Mutating a nanobody against a bacterial HicB family protein

The target, a HicB family protein: MMRYRGYEARVEPDPRAGILHGEVVGIRDVITFQAESADQIEQAFHDSVDYYLGFCRRRGEHPETPGQ

The starting nanobody, numbered sequentially along its chain: QVQLQESGGGLVQPGGSLRLSCAASGRIPSENLMSWFRQAPGKEREFVATALSTKPIYFYADSVQGRFTVSRDNAKNTVYLQMNSLKPEDTAVYYCAIDNLDTESGGPDYWGQGTQVTVSS

In silico complex, binder last:
Amino acid sequence: MMRYRGYEARVEPDPRAGILHGEVVGIRDVITFQAESADQIEQAFHDSVDYYLGFCRRRGEHPETPGQ
Amino acid sequence: QVQLQESGGGLVQPGGSLRLSCAASGRIPSENLMSWFRQAPGKEREFVATALSTKPIYFYADSVQGRFTVSRDNAKNTVYLQMNSLKPEDTAVYYCAIDNLDTESGGPDYWGQGTQVTVSS
């Protein structure tokens, strides 16, 4: 399980699409990301968290954190 | 300026499906978020789903997880919302919005006119 900035994500292969599918866990908001390879999936996770935090900030919303 | 035009709304029975489209035109920022929001009568506008322009990163509200899928076609500057397993509580005006990630402005920079979705037996 990957960790970044207090978030965790799980990754599942999608063989039909030939990609890896990731989802952040432990929060109600749904954050998903994809990458073509294992080399790229960790960066895709980091990017997804960074964009989520920015998205919440721009909307004046408090981002969810795990264990809230 | 950016102009957004939604389409695909309508009346559908519970359990049904609809696909919304939103085409963006004008001076579209290269790094942007295209999002769907909705507003039911007497309620605050709420976030539904968003897709990033440059990477396959998607956000969804908890209430639509597993039922709605956002996607986009960057060649057409169009975002889609596939809505499955629709419920009466999904009844709302659905708005498309675009947020320019190159600025520090709060919230989406441009909004569409909205498209009505009604889920009723």

All structures and binding outcomes here are computed predictions, not measurements.

1. In the starting binder's CDR3, N100 has no steady contact and G106 only grazes target R58. Is N100D+G106I predicted to be a better binder, a worse one, or equivalent? Better, and it becomes the incumbent. I106 rests against R58, the backbones of D100 and binder T103 hydrogen-bond to that arginine, and binder D109 gains a salt bridge to it. The loop seems to close around R58, though neither mutation can be credited alone.

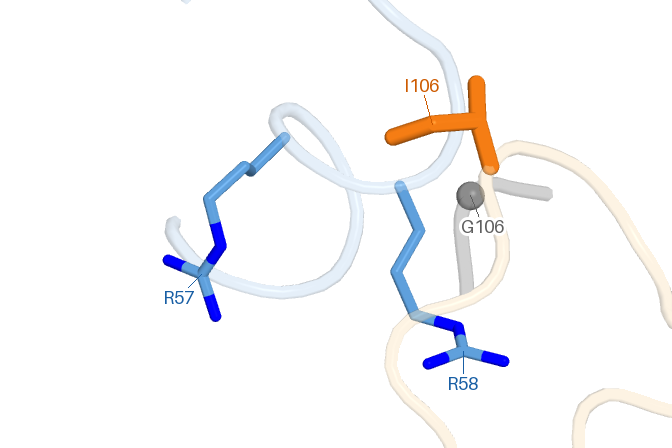
G106I beside target R57 and R58, with the old side chain gray, the new one orange and target residues blue. These views use one predicted model apiece and draw its polar contacts as dashes; only those that persist from model to model count as bonds in the text.

2. Binder L33, in CDR1, lies against target F55, while S105, in CDR3, hydrogen-bonds to target R58. Does L33F+S105G improve predicted binding? Yes, and it is the new incumbent. F33 reaches target Y51 as well as F55, so a ring plausibly covers this aromatic helix face better than leucine. The backbones of binder G105 and G107 gain hydrogen bonds to R58, while D100 loses its own.

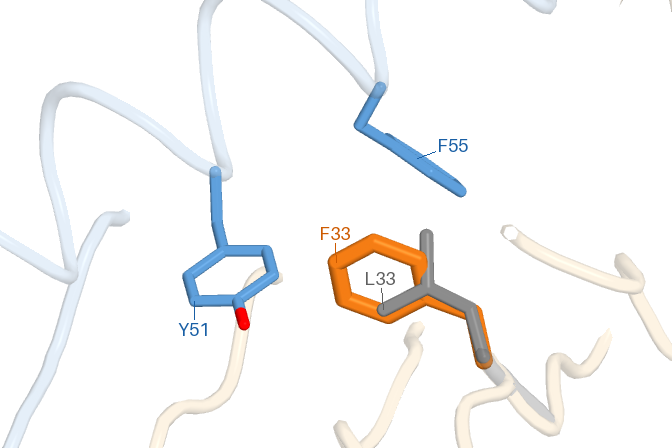
L33F beside target Y51 and F55.

3. In the binder's CDR2, T50 touches target F55, I57 touches target D47, S48 and Y51, and Y58 bonds through its backbone to target T32. Judge T50N+I57W+Y58F: does predicted binding drop? Yes, so the incumbent stays. N50 still meets F55, and F58 keeps the backbone pairing but loses a further hydrogen bond to T32. W57 leaves D47, reaches target I31 and Y52, and bonds to the S48 backbone. Its bulk may displace neighbours, since binder E31 and K55 lose packing against the helix.

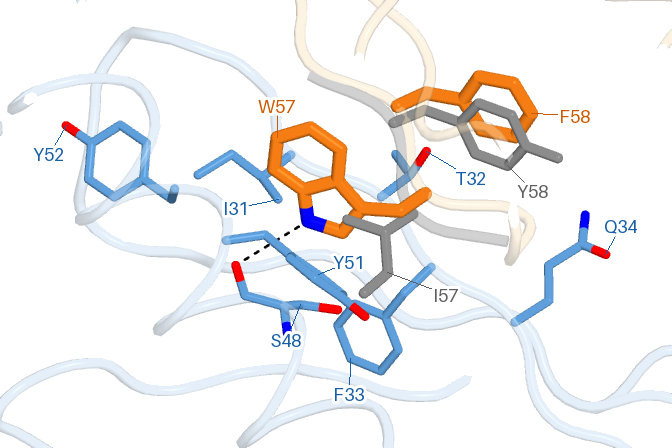
I57W and Y58F near target I31, T32, S48, Y51 and Y52.

4. Binder F33 covers target Y51 and F55, P56 pairs its backbone with target Q34, and G107 bonds to target R58. True or false: F33P+P56E+G107A strengthens predicted binding. False; it is far weaker, and the mutant is dropped. No reliable binding arrangement emerges, so contacts cannot explain the result. Losing the ring, losing the rigid proline or crowding the glycine's position could each contribute.

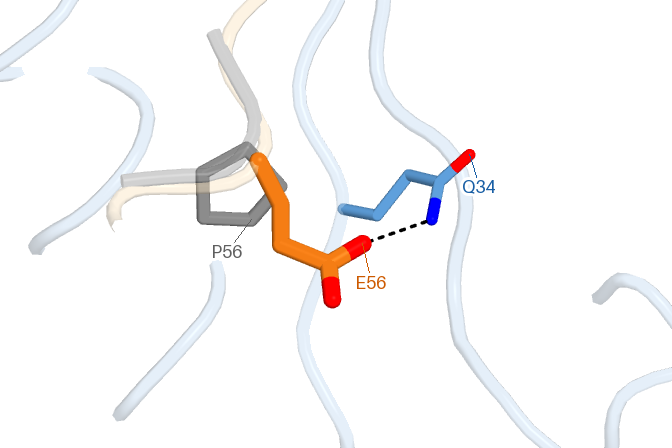
P56E beside target Q34.

5. In the binder's CDR3, D99 leans on target R58 and forms a salt bridge with it, D102 has no steady contact, and E104 brushes R58. Does D99Y+D102S+E104P reduce predicted affinity? No, it raises it, and this mutant becomes the incumbent. Y99 lies against both target F55 and R58, while S102 and P104 add no firm contact. Binder D100 regains its bond to R58, and I106 shifts from R58 to target G60. The ring's packing may outweigh the lost salt bridge, although proline could also help by stiffening the loop.

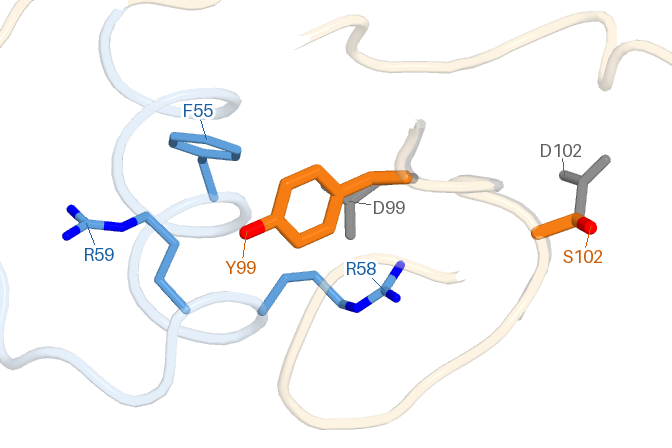
D99Y and D102S near target F55, R58 and R59.

6. In the binder's CDR2, L52 touches target Y51, and F59 nestles among target I31, Y51, Y52 and F55. Is complex formation predicted to be favoured or disfavoured by L52F+F59I? Disfavoured, so the incumbent stands. F52 still meets Y51, but I59 no longer does, and hydrogen bonds from binder Y58 to target T32 and binder Q65 to target E23 disappear. Isoleucine probably fills this hydrophobic site less well than a ring.

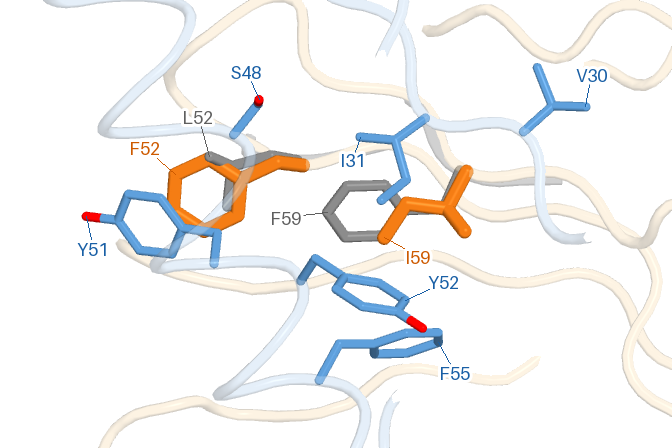
L52F and F59I near target I31, Y51, Y52 and F55.

7. Binder T103 bonds through its backbone to target R58, which P104 only skims. Evaluate T103D+P104W: better, worse or equivalent in predicted binding? Equivalent, and the incumbent is kept. D103 preserves the bond, as expected for one that uses no side-chain atoms of its own. W104 settles against target R57, but the extra contact brings no evident gain.

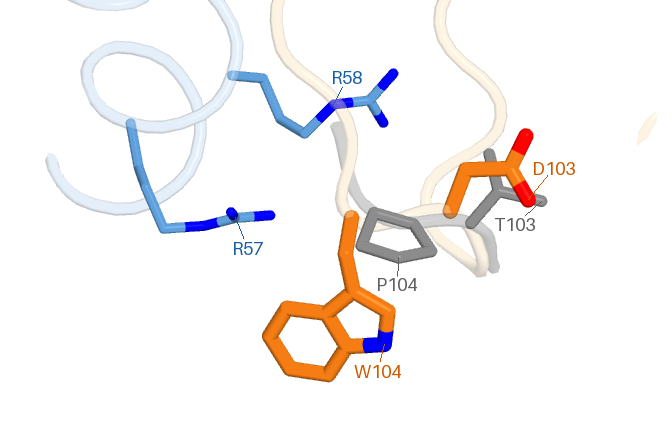
T103D and P104W near target R57 and R58.

8. Binder Y58 pairs its backbone with target T32, and G107 makes backbone bonds to target R58. Is Y58R+G107S a predicted improvement in binding? No, a regression, and it is discarded. The binder's new arginine keeps the T32 bonds. S107 keeps the backbone pairing with target R58 but loses the other bond, while binder L101 leaves target Y51 and I106 leaves target G60. A side chain at 107 may disturb CDR3, though the arginine could share the blame.

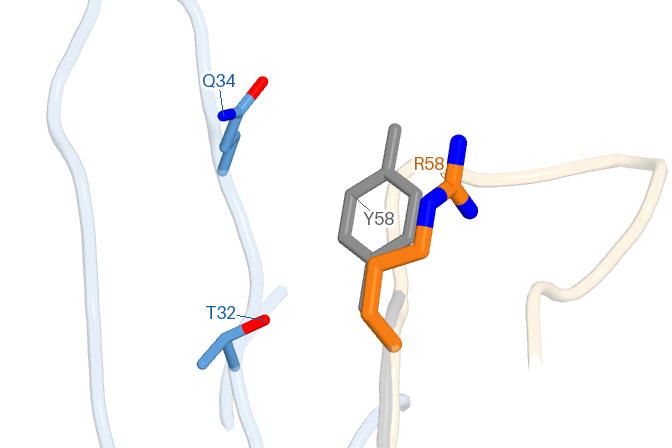
Y58R beside target T32 and Q34.

9. Binder F33, L52 and F59 all touch target Y51; F33 and F59 also meet target F55, and F59 reaches target I31 and Y52. Judge F33Y+L52M+F59V: does modelled binding drop? Yes, steeply, leaving the incumbent in place. Y33 and M52 keep their partners, but V59 loses Y51 and F55, and binder E31 lets go of Y51. As in mutant 6, a smaller residue at 59 seems to leave the aromatic site underfilled, though the other mutations may matter too.

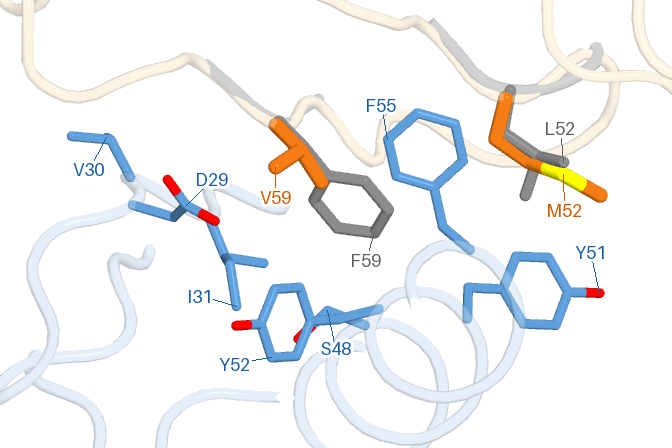
L52M and F59V near target I31, Y51, Y52 and F55.

10. Binder S30, in CDR1, has no steady contact, and I106 rests on target G60. True or false: S30E+I106L strengthens predicted binding. False; it is essentially unchanged, and the incumbent remains. E30 finds no steady partner either, and L106 only brushes target R57, R58 and G60. Snug packing at 106 appears dispensable.

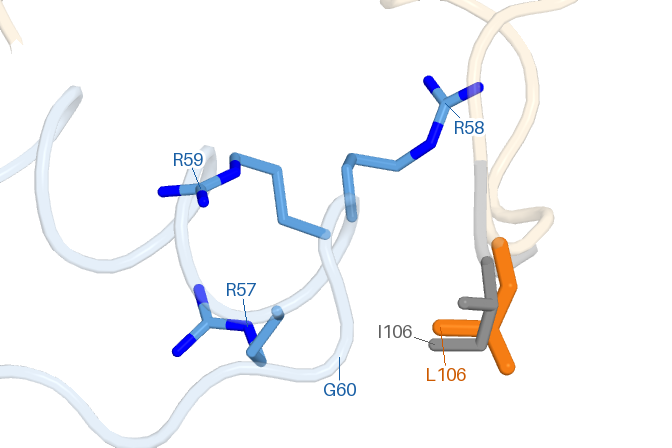
I106L near target R57, R58, R59 and G60.

11. Binder E31 touches and hydrogen-bonds to target Y51, while Y99 lies against target F55 and R58. Does E31D+Y99F reduce predicted affinity? No, it leaves it about as is, so nothing is carried forward. The shorter D31 hardly reaches Y51, and F99 keeps the old contacts while adding target R59. The ring at 99 seems to matter more than its hydroxyl, although a gain and a loss could be cancelling.

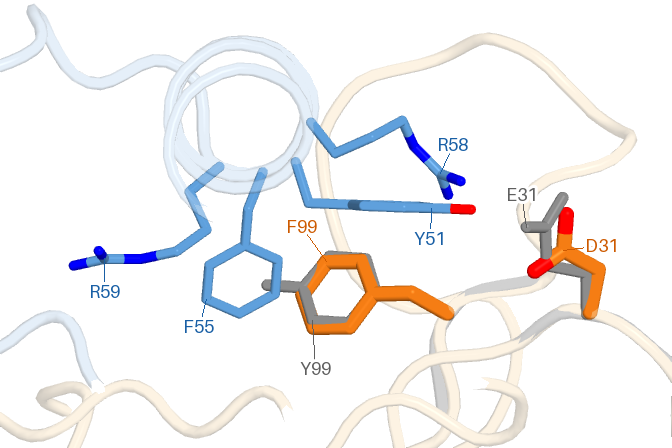
E31D and Y99F near target Y51, F55, R58 and R59.

12. Binder I57 sits against target D47, S48 and Y51, and the G105 backbone bonds to target R58. Does I57L+G105S favour or disfavour the modelled complex? It disfavours it, and the incumbent holds. L57 adds a contact with the target's F33, and S105 adds a side-chain bond to R58, so the contacts do not explain the decline. The result is consistent with glycine at 105 having helped mutant 2, but does not establish it.

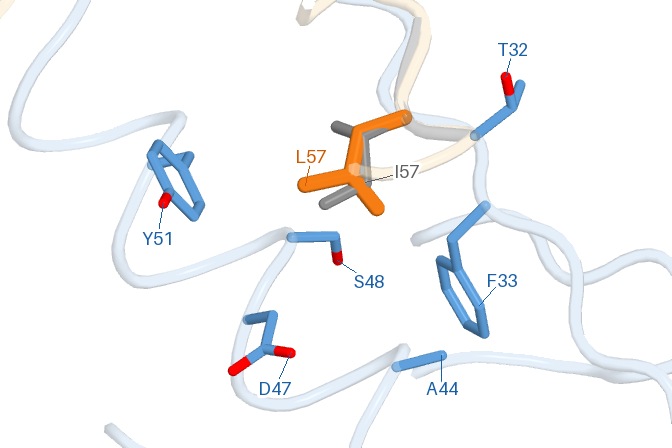
I57L near target F33, D47, S48 and Y51.

13. Binder F33 spans target Y51 and F55, and G107 holds target R58 through its backbone. Evaluate F33S+G107H: is the predicted binder better, worse or equivalent? Far worse, and it is set aside. The prediction settles on no dependable placement, leaving no contacts to read. Mutant 4 also removed this ring and this glycine, which suggests that at least one of them is important.

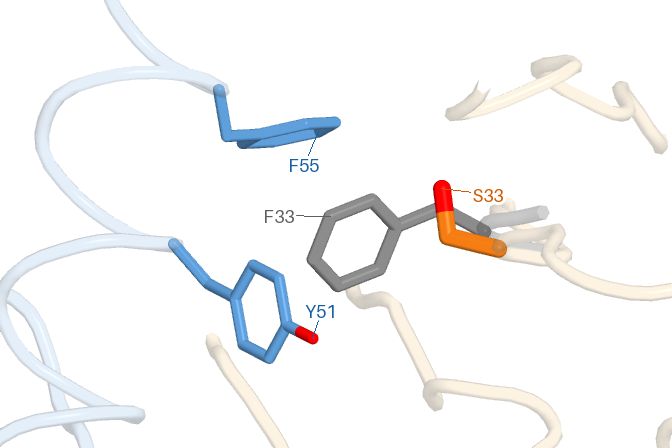
F33S beside target Y51 and F55.

14. Binder Y58 bonds along target T32, and Y99 meets target F55 and R58. Does Y58N+Y99H improve predicted binding? No, it is a large regression, and the incumbent stays. N58 keeps the T32 bonds. H99 retains F55 but loses R58, and CDR3 rearranges, with binder L101 moving onto R58 and G105 losing its bond there. The smaller, more polar ring may support the loop poorly, though a cost from N58 cannot be excluded.

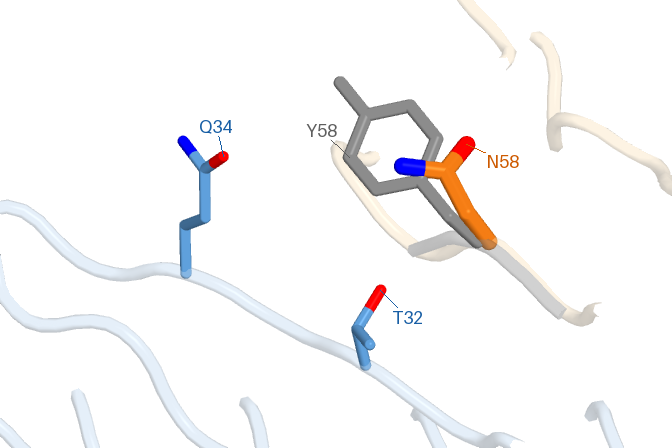
Y58N beside target T32 and Q34.

15. Binder S35, in CDR1, just grazes target F55, while L101, in CDR3, leans on target Y51. Judge S35Y+L101V: does predicted binding drop? Yes, sharply, so the mutant is rejected. Y35 now touches F55, but binder F33 and Y99 both lose it, and V101 only skims Y51 and target R58. The added ring probably crowds out those already there, while valine may be too short to replace leucine.

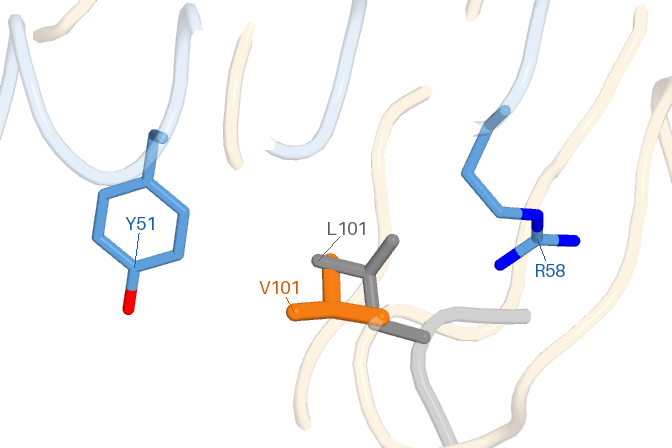
L101V near target Y51 and R58.

16. Binder G105 and G107 bond through their backbones to target R58, and I106 touches target G60. True or false: G105H+I106V+G107L strengthens predicted binding. False; it becomes much weaker, and the incumbent remains. H105 keeps its bond and V106 meets R58, but L107 loses its bonds and binder D109 loses its salt bridge. Glycine allows tight turns and close approach, so bulky replacements plausibly spoil the loop's fit around the arginine.

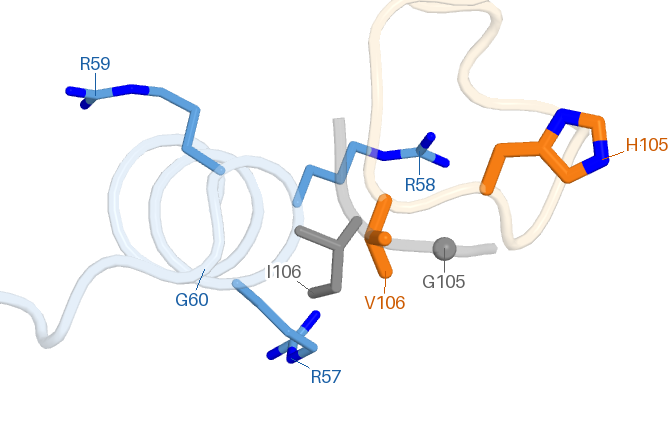
G105H and I106V near target R57, R58, R59 and G60.

17. Binder D100 bonds through its backbone to target R58, and D109 forms a salt bridge with the same residue. Does D100Y+D109E reduce predicted affinity? No, it stays about the same, and the incumbent is retained. Y100 keeps the backbone bond, E109 keeps the salt bridge, and binder Y99 gains contact with target R59. Position 100 seems to contribute mainly its backbone, and either acid appears to serve at 109.

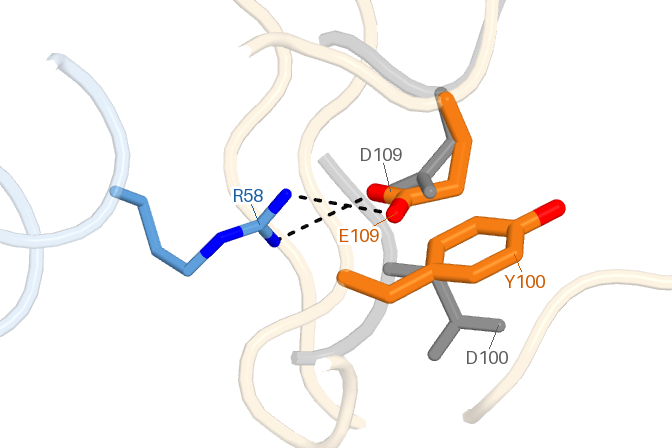
D100Y and D109E beside target R58.

The best design is mutant 5, which carries L33F+D99Y+N100D+D102S+E104P+S105G+G106I. It is predicted to bind far better than the start, with a confidently modelled interface.

Its sequence: QVQLQESGGGLVQPGGSLRLSCAASGRIPSENFMSWFRQAPGKEREFVATALSTKPIYFYADSVQGRFTVSRDNAKNTVYLQMNSLKPEDTAVYYCAIYDLSTPGIGPDYWGQGTQVTVSS

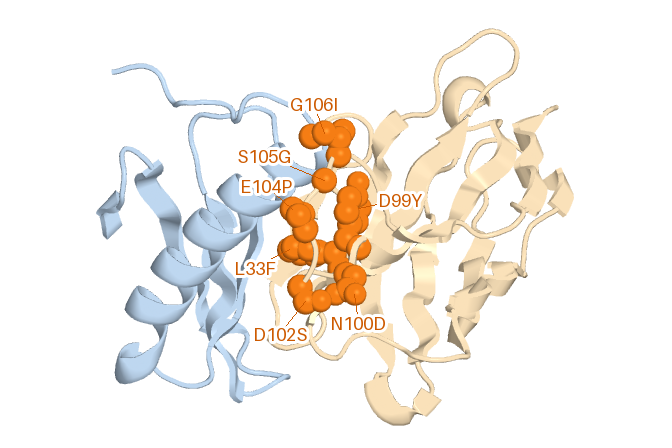
The whole final complex, with the target pale blue, the binder pale orange and side chains that differ from the start as orange spheres.

The predictions favour a binder that covers the target's aromatic helix face, Y51, Y52 and F55, with phenylalanine at binder positions 33 and 59 and tyrosine or phenylalanine at 99, supported by I57 and L101. Along the neighbouring target strand, binder P56, Y58 and Y60 pair their backbones with Q34, T32 and V30. Every mutant that replaces Y58 fares worse, even with that pairing intact.

At the helix end, the predictions favour a CDR3 that surrounds target R58 with backbone hydrogen bonds, with glycine at binder positions 105 and 107 and an acid at 109. Binder positions 30, 31, 100, 103, 104 and 106 tolerate the replacements tried in this setting. The changes to avoid appear to be smaller residues at 33 or 59, bulk at 35 or 57, histidine at 99 and any side chain at 107. Because every mutant combines mutations, each of these preferences is an inference.